Mutations in a nanobody against a signal recognition particle protein

The target was the signal recognition particle protein from Eubacteriales, possibly a single domain of it: MFERLGGNIQKKKLEKALEMLRNESPQELRRKLGQMDTQEILQKIDEFDPRKLNQMGISLDEIKSKVTERDFEKLVQVLGPDGAIIAQRLKSLLK

The starting nanobody, numbered sequentially like the target, was: QVQLVESGGGLVQAGDSLRLACAASGIVFDNYDMGWFRQAPGKEREYIARIETDGDTAYYADSVKGRYTISRDNAKNTAYLQMNSLKPEDTANYYCAAELVNLLAVILGGTYYWGQGTQVTVSS

Folding the sequences together gives this model.
């Protein structure tokens, strides 16, 4: 079990993750994101609990305030057919 | 297939230095924070060092601050732990870990990989 070192690391991870998504080419993002198993992702979406985020030091509201529609469009572009399904499910989660 | 392989452990005397390496394969290394843990016999696993994806920021447990330095070489898919001024209390099995950092992982919960560990024994 990972215990955290340092302060508000989840906020830094969100900022870095968005920076990567926004600034890198679709080709580079496919290389970096293509390691993720679609079935595992969909299962985690089904099991999503906002209280788990709060325990990690970040709120759903903070994520909603920083993630844009264009970010979801880029996920669809990068992940292909699975990306469209994943992005739709994530948008529903974050509403 | 994800693998994290630690190396560089061994038997040393108090006051010596060692450098551990963690070679990663099967991951896009630039997407992972890298960390080191240790577990001494009969004790709980201790998180001792972490380094962010770009190598610019590192964090340390108080027990190792000033003596240990974590680093990474993203071109070689390798993280390092430099251990100086070793004490018998540092005797432990040392584990490398990788934590995925991307938008999905931040929202949905982390993905982690662990190495097999490398033994460090410090004699007095």
């Amino acid at each position: 079990m990972f215990e955290r070192l340092g302060g508000n690391i989840q906020k830094k991870k969100l900022e870095k993750a968005l920076e990567m998504l926004r600034n890198e080419s679709p080709q580079e993002l496919r290389r970096k994101l293509g390691q993720m198993d679609t079935q595992e992702i969909l299962q985690k979406i089904d099991e999503f609990d906002p209280r788990k985020l709060n325990q990690m030091g970040i709120s759903l509201d903070e994520i909603k305030s920083k993630v844009t529609e264009r970010d979801f469009e880029k996920l669809v572009q990068v992940l292909g057919p699975d990306g469209a399904i994943i992005a739709q499910r994530l948008k529903s989660l974050l509403k | 297939q994800v693998q994290l392989v630690e190396s560089g452990g061994g038997l040393v005397q108090a006051g010596d230095s060692l450098r551990l390496a963690c070679a990663a394969s099967g991951i896009v290394f630039d997407n992972y924070d890298m960390g080191w843990f240790r577990q001494a016999p009969g004790k709980e696993r201790e998180y001792i060092a972490r380094i962010e994806t770009d190598g610019d920021t590192a964090y340390y447990a108080d027990s190792v601050k000033g003596r240990y330095t974590i680093s990474r070489d993203n071109a070689k898919n390798t993280a390092y732990l430099q251990m100086n001024s070793l004490k018998p209390e540092d005797t432990a099995n040392y584990y490398c870990a990788a934590e995925l950092v991307n938008l999905l992982a931040v929202i949905l919960g982390g993905t982690y990989y662990w190495g097999q560990g490398t033994q460090v024994t410090v004699s007095s």

All structures and binding outcomes described here were computed, not measured.

Round 1 considered glutamate 99 to aspartate in the binder's CDR3. Relative to the starting design, predicted affinity rose. Glu99 had formed a salt bridge with target Lys13 and rested against target Phe2, whereas Asp99 kept only the bridge. The shorter side chain may have placed its charge more comfortably beside the lysine. This design became the template, the best so far and the basis for further mutation.

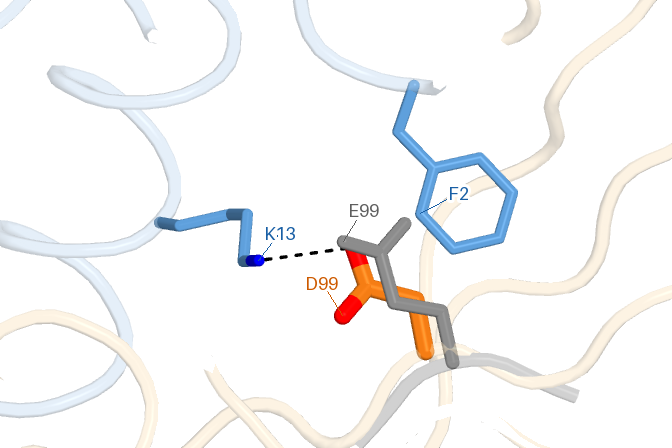
Glutamate 99 to aspartate, with the old side chain gray, the new one orange and target Phe2 and Lys13 blue. These views use one predicted model apiece and draw its polar contacts as dashes; the description keeps to bonds found in a majority of the models.

Round 2 paired glutamate 52 to aspartate in CDR2 with leucine 103 to tyrosine in CDR3, which greatly weakened the modelled interaction. The shorter Asp52 lost the salt bridge to target Lys16. Tyr103 left target Leu18 for Met20, Leu21, Leu29 and Leu75, and hydrogen-bonded to the Leu29 backbone. Binder Val28, Ile107 and Leu108 also lost contacts, suggesting a wider disturbance that could not be assigned to either mutation alone.

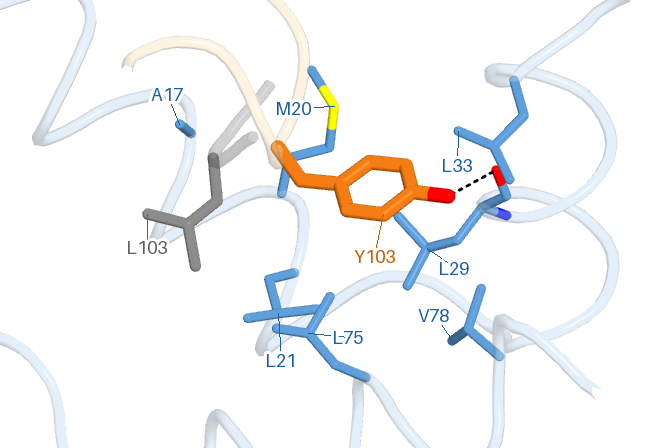
Leucine 103 to tyrosine, with target Met20, Leu21, Leu29 and Leu75.

In round 3, CDR3 was changed by isoleucine 107 to arginine. A large impairment of predicted binding followed. Ile107 had nestled against target Ile63 and Leu94, while the arginine could not be placed reliably. A long, charged side chain probably suited this hydrophobic patch poorly.

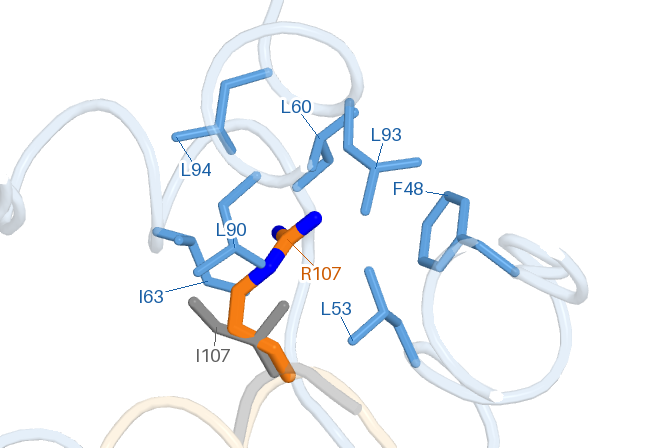
Isoleucine 107 to arginine, with target Ile63, Leu90 and Leu94.

Round 4 considered leucine 104 to phenylalanine in CDR3. Computed affinity rose above the template's. The leucine had touched target Met36, Ile41 and Leu90, and the phenylalanine kept these while also reaching Leu75, Leu79 and Ile86. The larger ring appeared to fill nonpolar space that leucine had left empty. Phe104 joined Asp99 in the template.

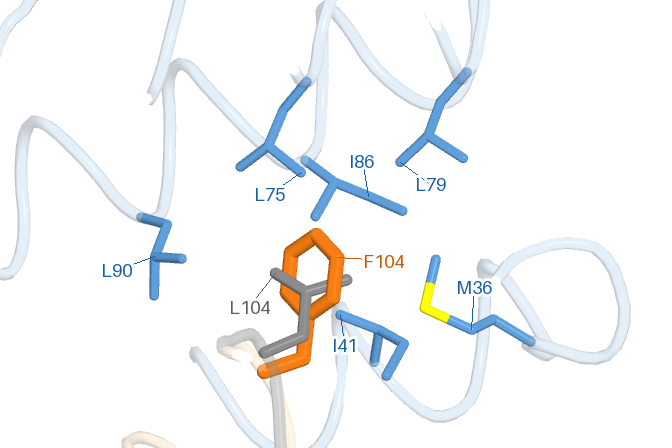
Leucine 104 to phenylalanine, with target Met36, Ile41, Leu75, Leu79, Ile86 and Leu90.

The mutation in round 5, leucine 103 to isoleucine in CDR3, left the predicted interaction essentially alone. Both side chains lay against target Leu18, so the site seemed to tolerate different branching at the same size and hydrophobicity. The template kept Leu103.

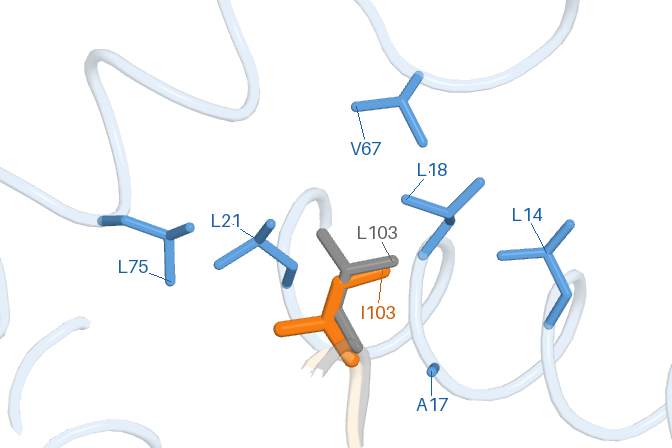
Leucine 103 to isoleucine, with target Leu14, Leu18 and Val67.

Round 6 changed aspartate 54 to isoleucine in CDR2 and leucine 100 to threonine in CDR3. Modelled binding was severely impaired. Asp54 had made a salt bridge with target Lys16, but Ile54 found no lasting partner. Leu100 had only grazed target Lys13 and Gln35, and Thr100 grazed just Lys13. Binder Leu108 also came away from target Leu90. The missing bridge was a plausible cause, though the mutations were not tested separately.

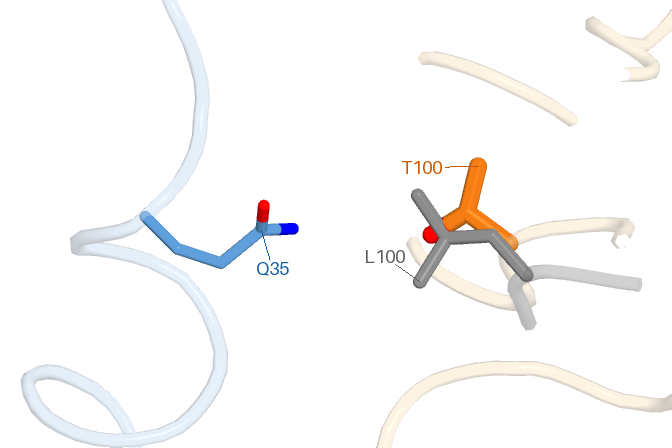
Leucine 100 to threonine, with target Gln35.

Round 7 considered threonine 53 to isoleucine in CDR2. Expected affinity was neither clearly raised nor lowered. Thr53 had brushed target Lys16, whereas Ile53 settled against target Met20. That new hydrophobic contact brought no evident benefit, and Thr53 stayed.

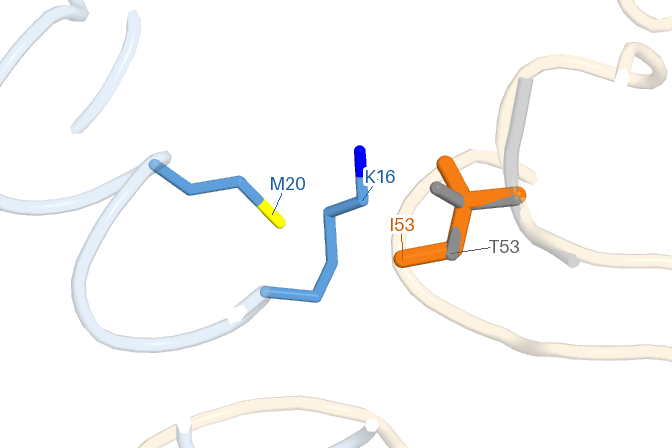
Threonine 53 to isoleucine, with target Lys16 and Met20.

In round 8, arginine 50 to asparagine in CDR2 and glycine 110 to arginine in CDR3 together weakened the predicted interaction sharply. Arg50 had leaned on target Ile9, close to the like charge of Lys13, while Asn50 touched target Phe2 instead. Arg110, like the glycine, only skimmed target Lys44, but it brought a positive charge near that lysine. Binder Asp54 lost its bridge to target Lys16, and binder Leu108 lost target Leu90. These costs may have outweighed any relief of repulsion at position 50.

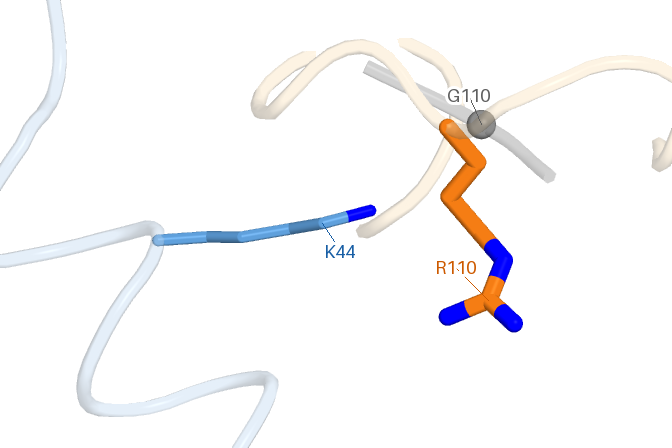
Glycine 110 to arginine, with target Lys44.

Round 9 changed glutamate 52 to tryptophan in CDR2 and tyrosine 112 to leucine in CDR3. There was essentially no net effect on computed binding. Trp52 traded the salt bridge with target Lys16 for packing against Ile9, Lys12 and Lys16. Leu112 kept the tyrosine's contact with target Phe2 and added Met1, while binder Val101 lost target Lys13. Gains and losses may have cancelled, and neither mutation was kept.

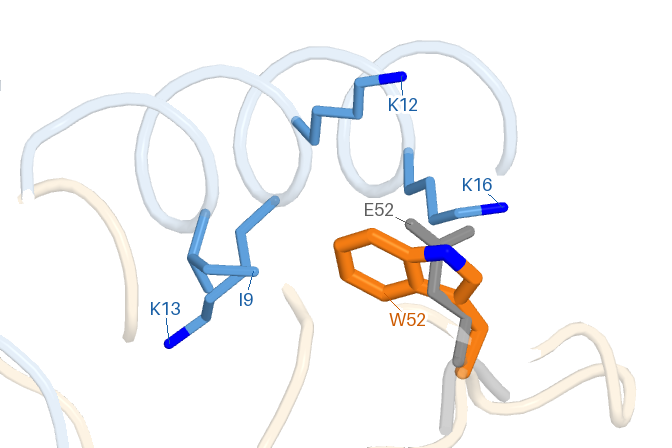
Glutamate 52 to tryptophan, with target Ile9, Lys12, Lys13 and Lys16.

Round 10 considered tyrosine 59 to tryptophan in CDR2 with valine 101 to aspartate in CDR3. Predicted affinity fell far below the template's. Tyr59 had lain against target Leu5 and Lys12, and Val101 against target Lys13 and Lys16. Neither replacement had a dependable modelled position, so new contacts offered no explanation. Possibly the valine suited the lysines' hydrocarbon stems better than a carboxylate did, or the tryptophan was too bulky.

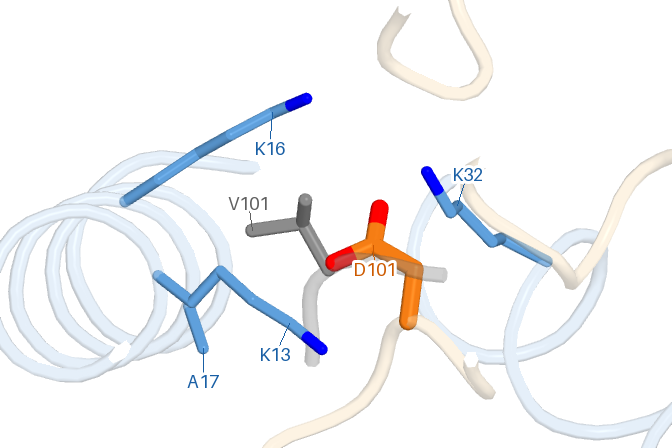
Valine 101 to aspartate, with target Lys13, Lys16, Ala17 and Lys32.

The CDR1 mutations of round 11, isoleucine 27 to serine and asparagine 31 to histidine, greatly weakened the computed interaction. Position 27 stayed at the fringe of target Gln35. Asn31 had packed against target Lys32 and hydrogen-bonded to its backbone; His31 still touched and bonded to that lysine, and also reached target Met20. Binder Leu100 gained target Met36, but binder Asp30 lost its salt bridge to target Arg31, and binder Leu108 lost target Leu90. The indirect losses may have mattered more than the gains.

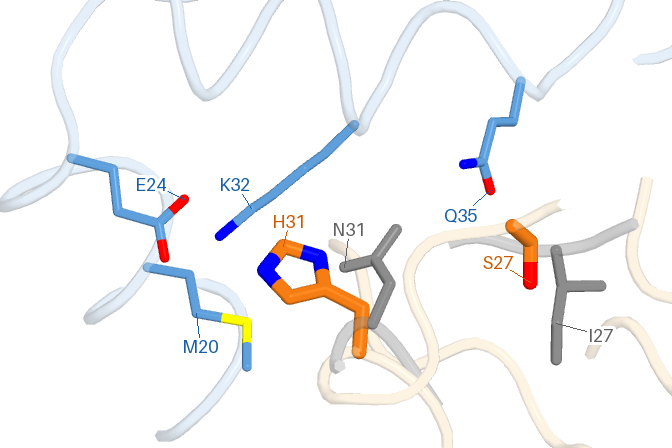
Asparagine 31 to histidine and isoleucine 27 to serine, with target Met20, Lys32 and Gln35.

In round 12, CDR3 was changed by alanine 105 to serine. No appreciable effect on predicted binding followed. Neither residue touched the target consistently, so the added hydroxyl presumably had no partner there. The template kept Ala105.

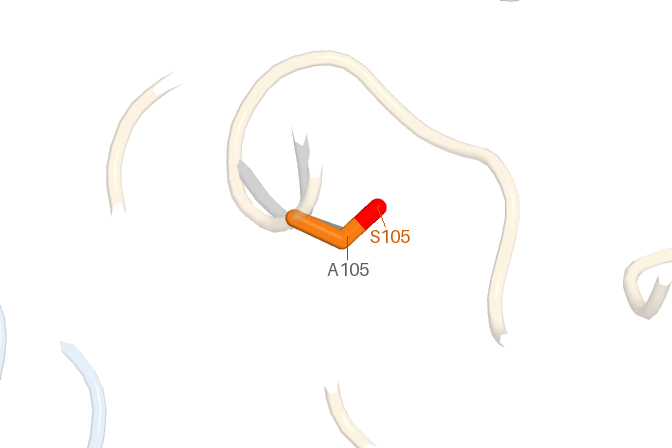
Alanine 105 to serine, with no target residue near enough to draw.

Round 13 considered tyrosine 32 to histidine in CDR1. Modelled affinity stayed about level with the template's. Tyr32 had hydrogen-bonded to target Gln35, whereas His32 made no stable contact, and binder Asn31 lost its bond to the backbone of target Lys32. These bonds apparently contributed little, perhaps because water could replace them. Tyr32 was retained.

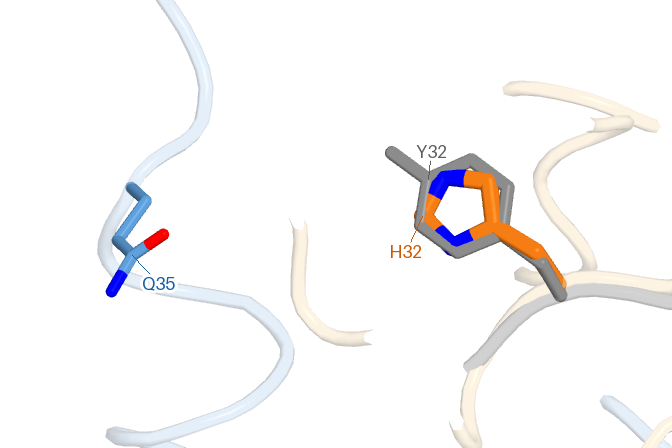
Tyrosine 32 to histidine, with target Gln35.

In round 14, leucine 103 to tyrosine, this time alone, greatly weakened the predicted interaction. The leucine had sat against target Leu18, and the tyrosine's placement was uncertain. Since isoleucine had been tolerated, this CDR3 site probably lacked room for a large ring with a polar tip. The tyrosine might thus have sufficed to explain round 2, although that template lacked Phe104.

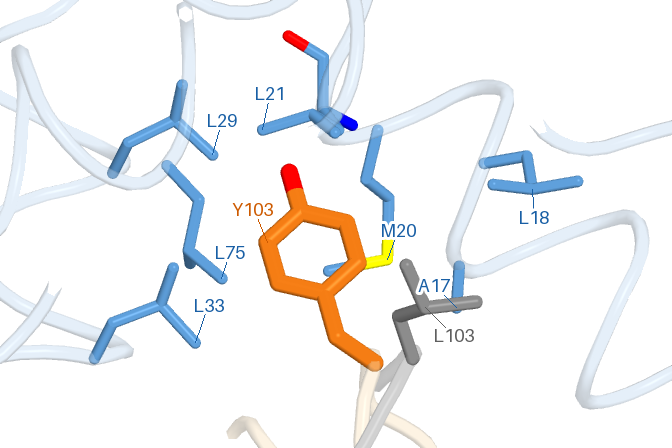
Leucine 103 to tyrosine, with target Leu18, Met20, Leu21 and Leu29.

Round 15 changed threonine 111 to phenylalanine and tyrosine 112 to aspartate, both in CDR3. What followed was an enhancement of computed binding. Thr111 had scarcely reached target Lys44, but Phe111 lay against Met36, Glu40 and Lys44. Asp112 preserved the tyrosine's contact with target Phe2. Binder Ala97 also gained contact with Phe2, while target Lys13 gained packing from binder Asp99 and a hydrogen bond from the backbone of binder Leu100. The ring's broader coverage and a better-seated loop may both have helped, though neither mutation was isolated. Both entered the template.

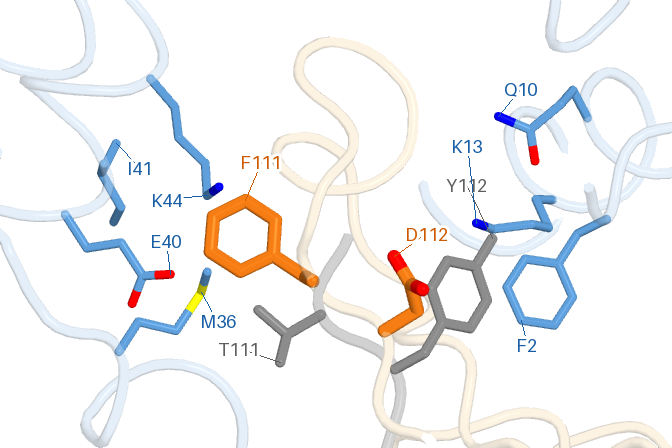
Threonine 111 to phenylalanine and tyrosine 112 to aspartate, with target Phe2, Lys13, Met36, Glu40 and Lys44.

Round 16 considered isoleucine 107 to tyrosine in CDR3. Relative to the template, predicted affinity dropped steeply. Ile107 had fitted against target Ile63, Leu90 and Leu94; the tyrosine kept Ile63 but exchanged the others for Phe48 and Leu53. Binder Phe37, Tyr47 and Ala97 all lost target Phe2. As with arginine, a longer, more polar side chain seemed to fit badly, here perhaps shifting the binder on the target.

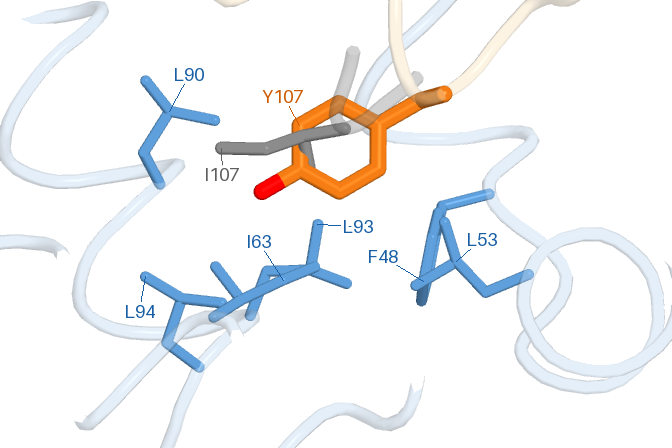
Isoleucine 107 to tyrosine, with target Phe48, Leu53, Ile63, Leu90 and Leu94.

In round 17, tyrosine 59 to valine in CDR2 left the modelled interaction much as it was. The smaller valine still touched target Leu5 but no longer reached Lys12, which suggested that the lysine contact was dispensable. The template kept Tyr59.

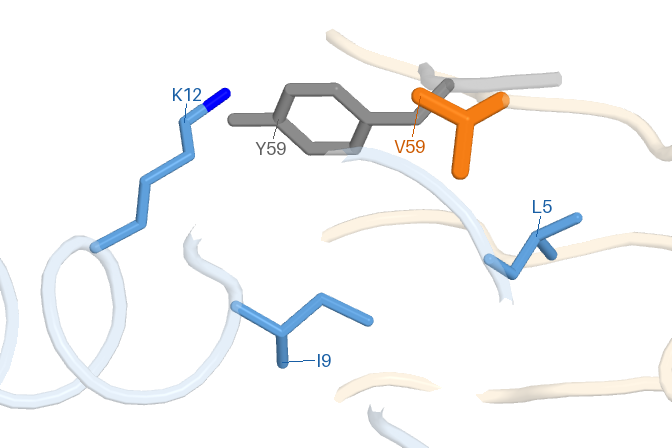
Tyrosine 59 to valine, with target Leu5, Ile9 and Lys12.

The best design was the template from round 15, carrying Asp99, Phe104, Phe111 and Asp112. Its interface was modelled with confidence, and it was predicted to bind far better than the starting nanobody.

Its sequence was: QVQLVESGGGLVQAGDSLRLACAASGIVFDNYDMGWFRQAPGKEREYIARIETDGDTAYYADSVKGRYTISRDNAKNTAYLQMNSLKPEDTANYYCAADLVNLFAVILGGFDYWGQGTQVTVSS

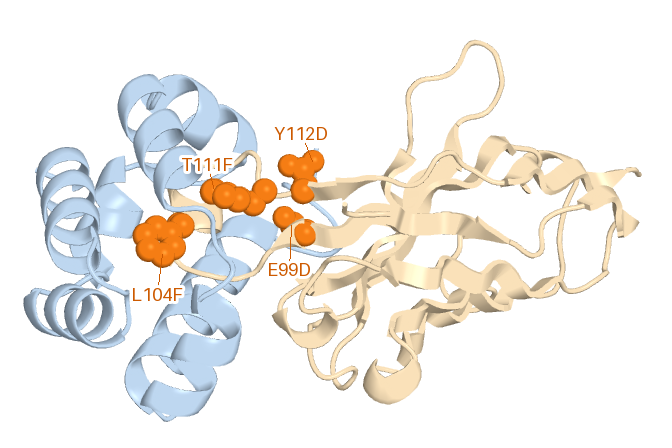
The final complex, with the target pale blue, the binder pale orange and the mutated side chains as orange spheres.

Overall, the predictions favored a hydrophobic CDR3 fitted closely to the target's helices. Binder position 104 benefited from an aromatic ring that reached target Leu75, Leu79 and Ile86. Binder positions 103 and 107 did best with medium-sized aliphatic side chains, and tyrosine at either, or arginine at 107, was a choice to avoid. Binder Leu108 was never mutated, but several large predicted losses coincided with its separation from target Leu90. Further along the loop, binder Phe111 and Asp112 were favored as a pair, with the ring over target Met36, Glu40 and Lys44 and the aspartate beside target Phe2.

Around that core, the predictions favored acidic side chains facing the target's basic ones, most clearly a short aspartate at binder position 99 opposite target Lys13. The bridges from binder Asp54 to target Lys16 and from binder Asp30 to target Arg31 also looked worth preserving, as did the framework's packing around target Phe2, although none was tested in isolation. Binder positions 32, 53, 59 and 105 tolerated the single mutations tried there without benefit. Extra contacts did not guarantee better predicted binding, especially when they came at the cost of existing packing or salt bridges elsewhere.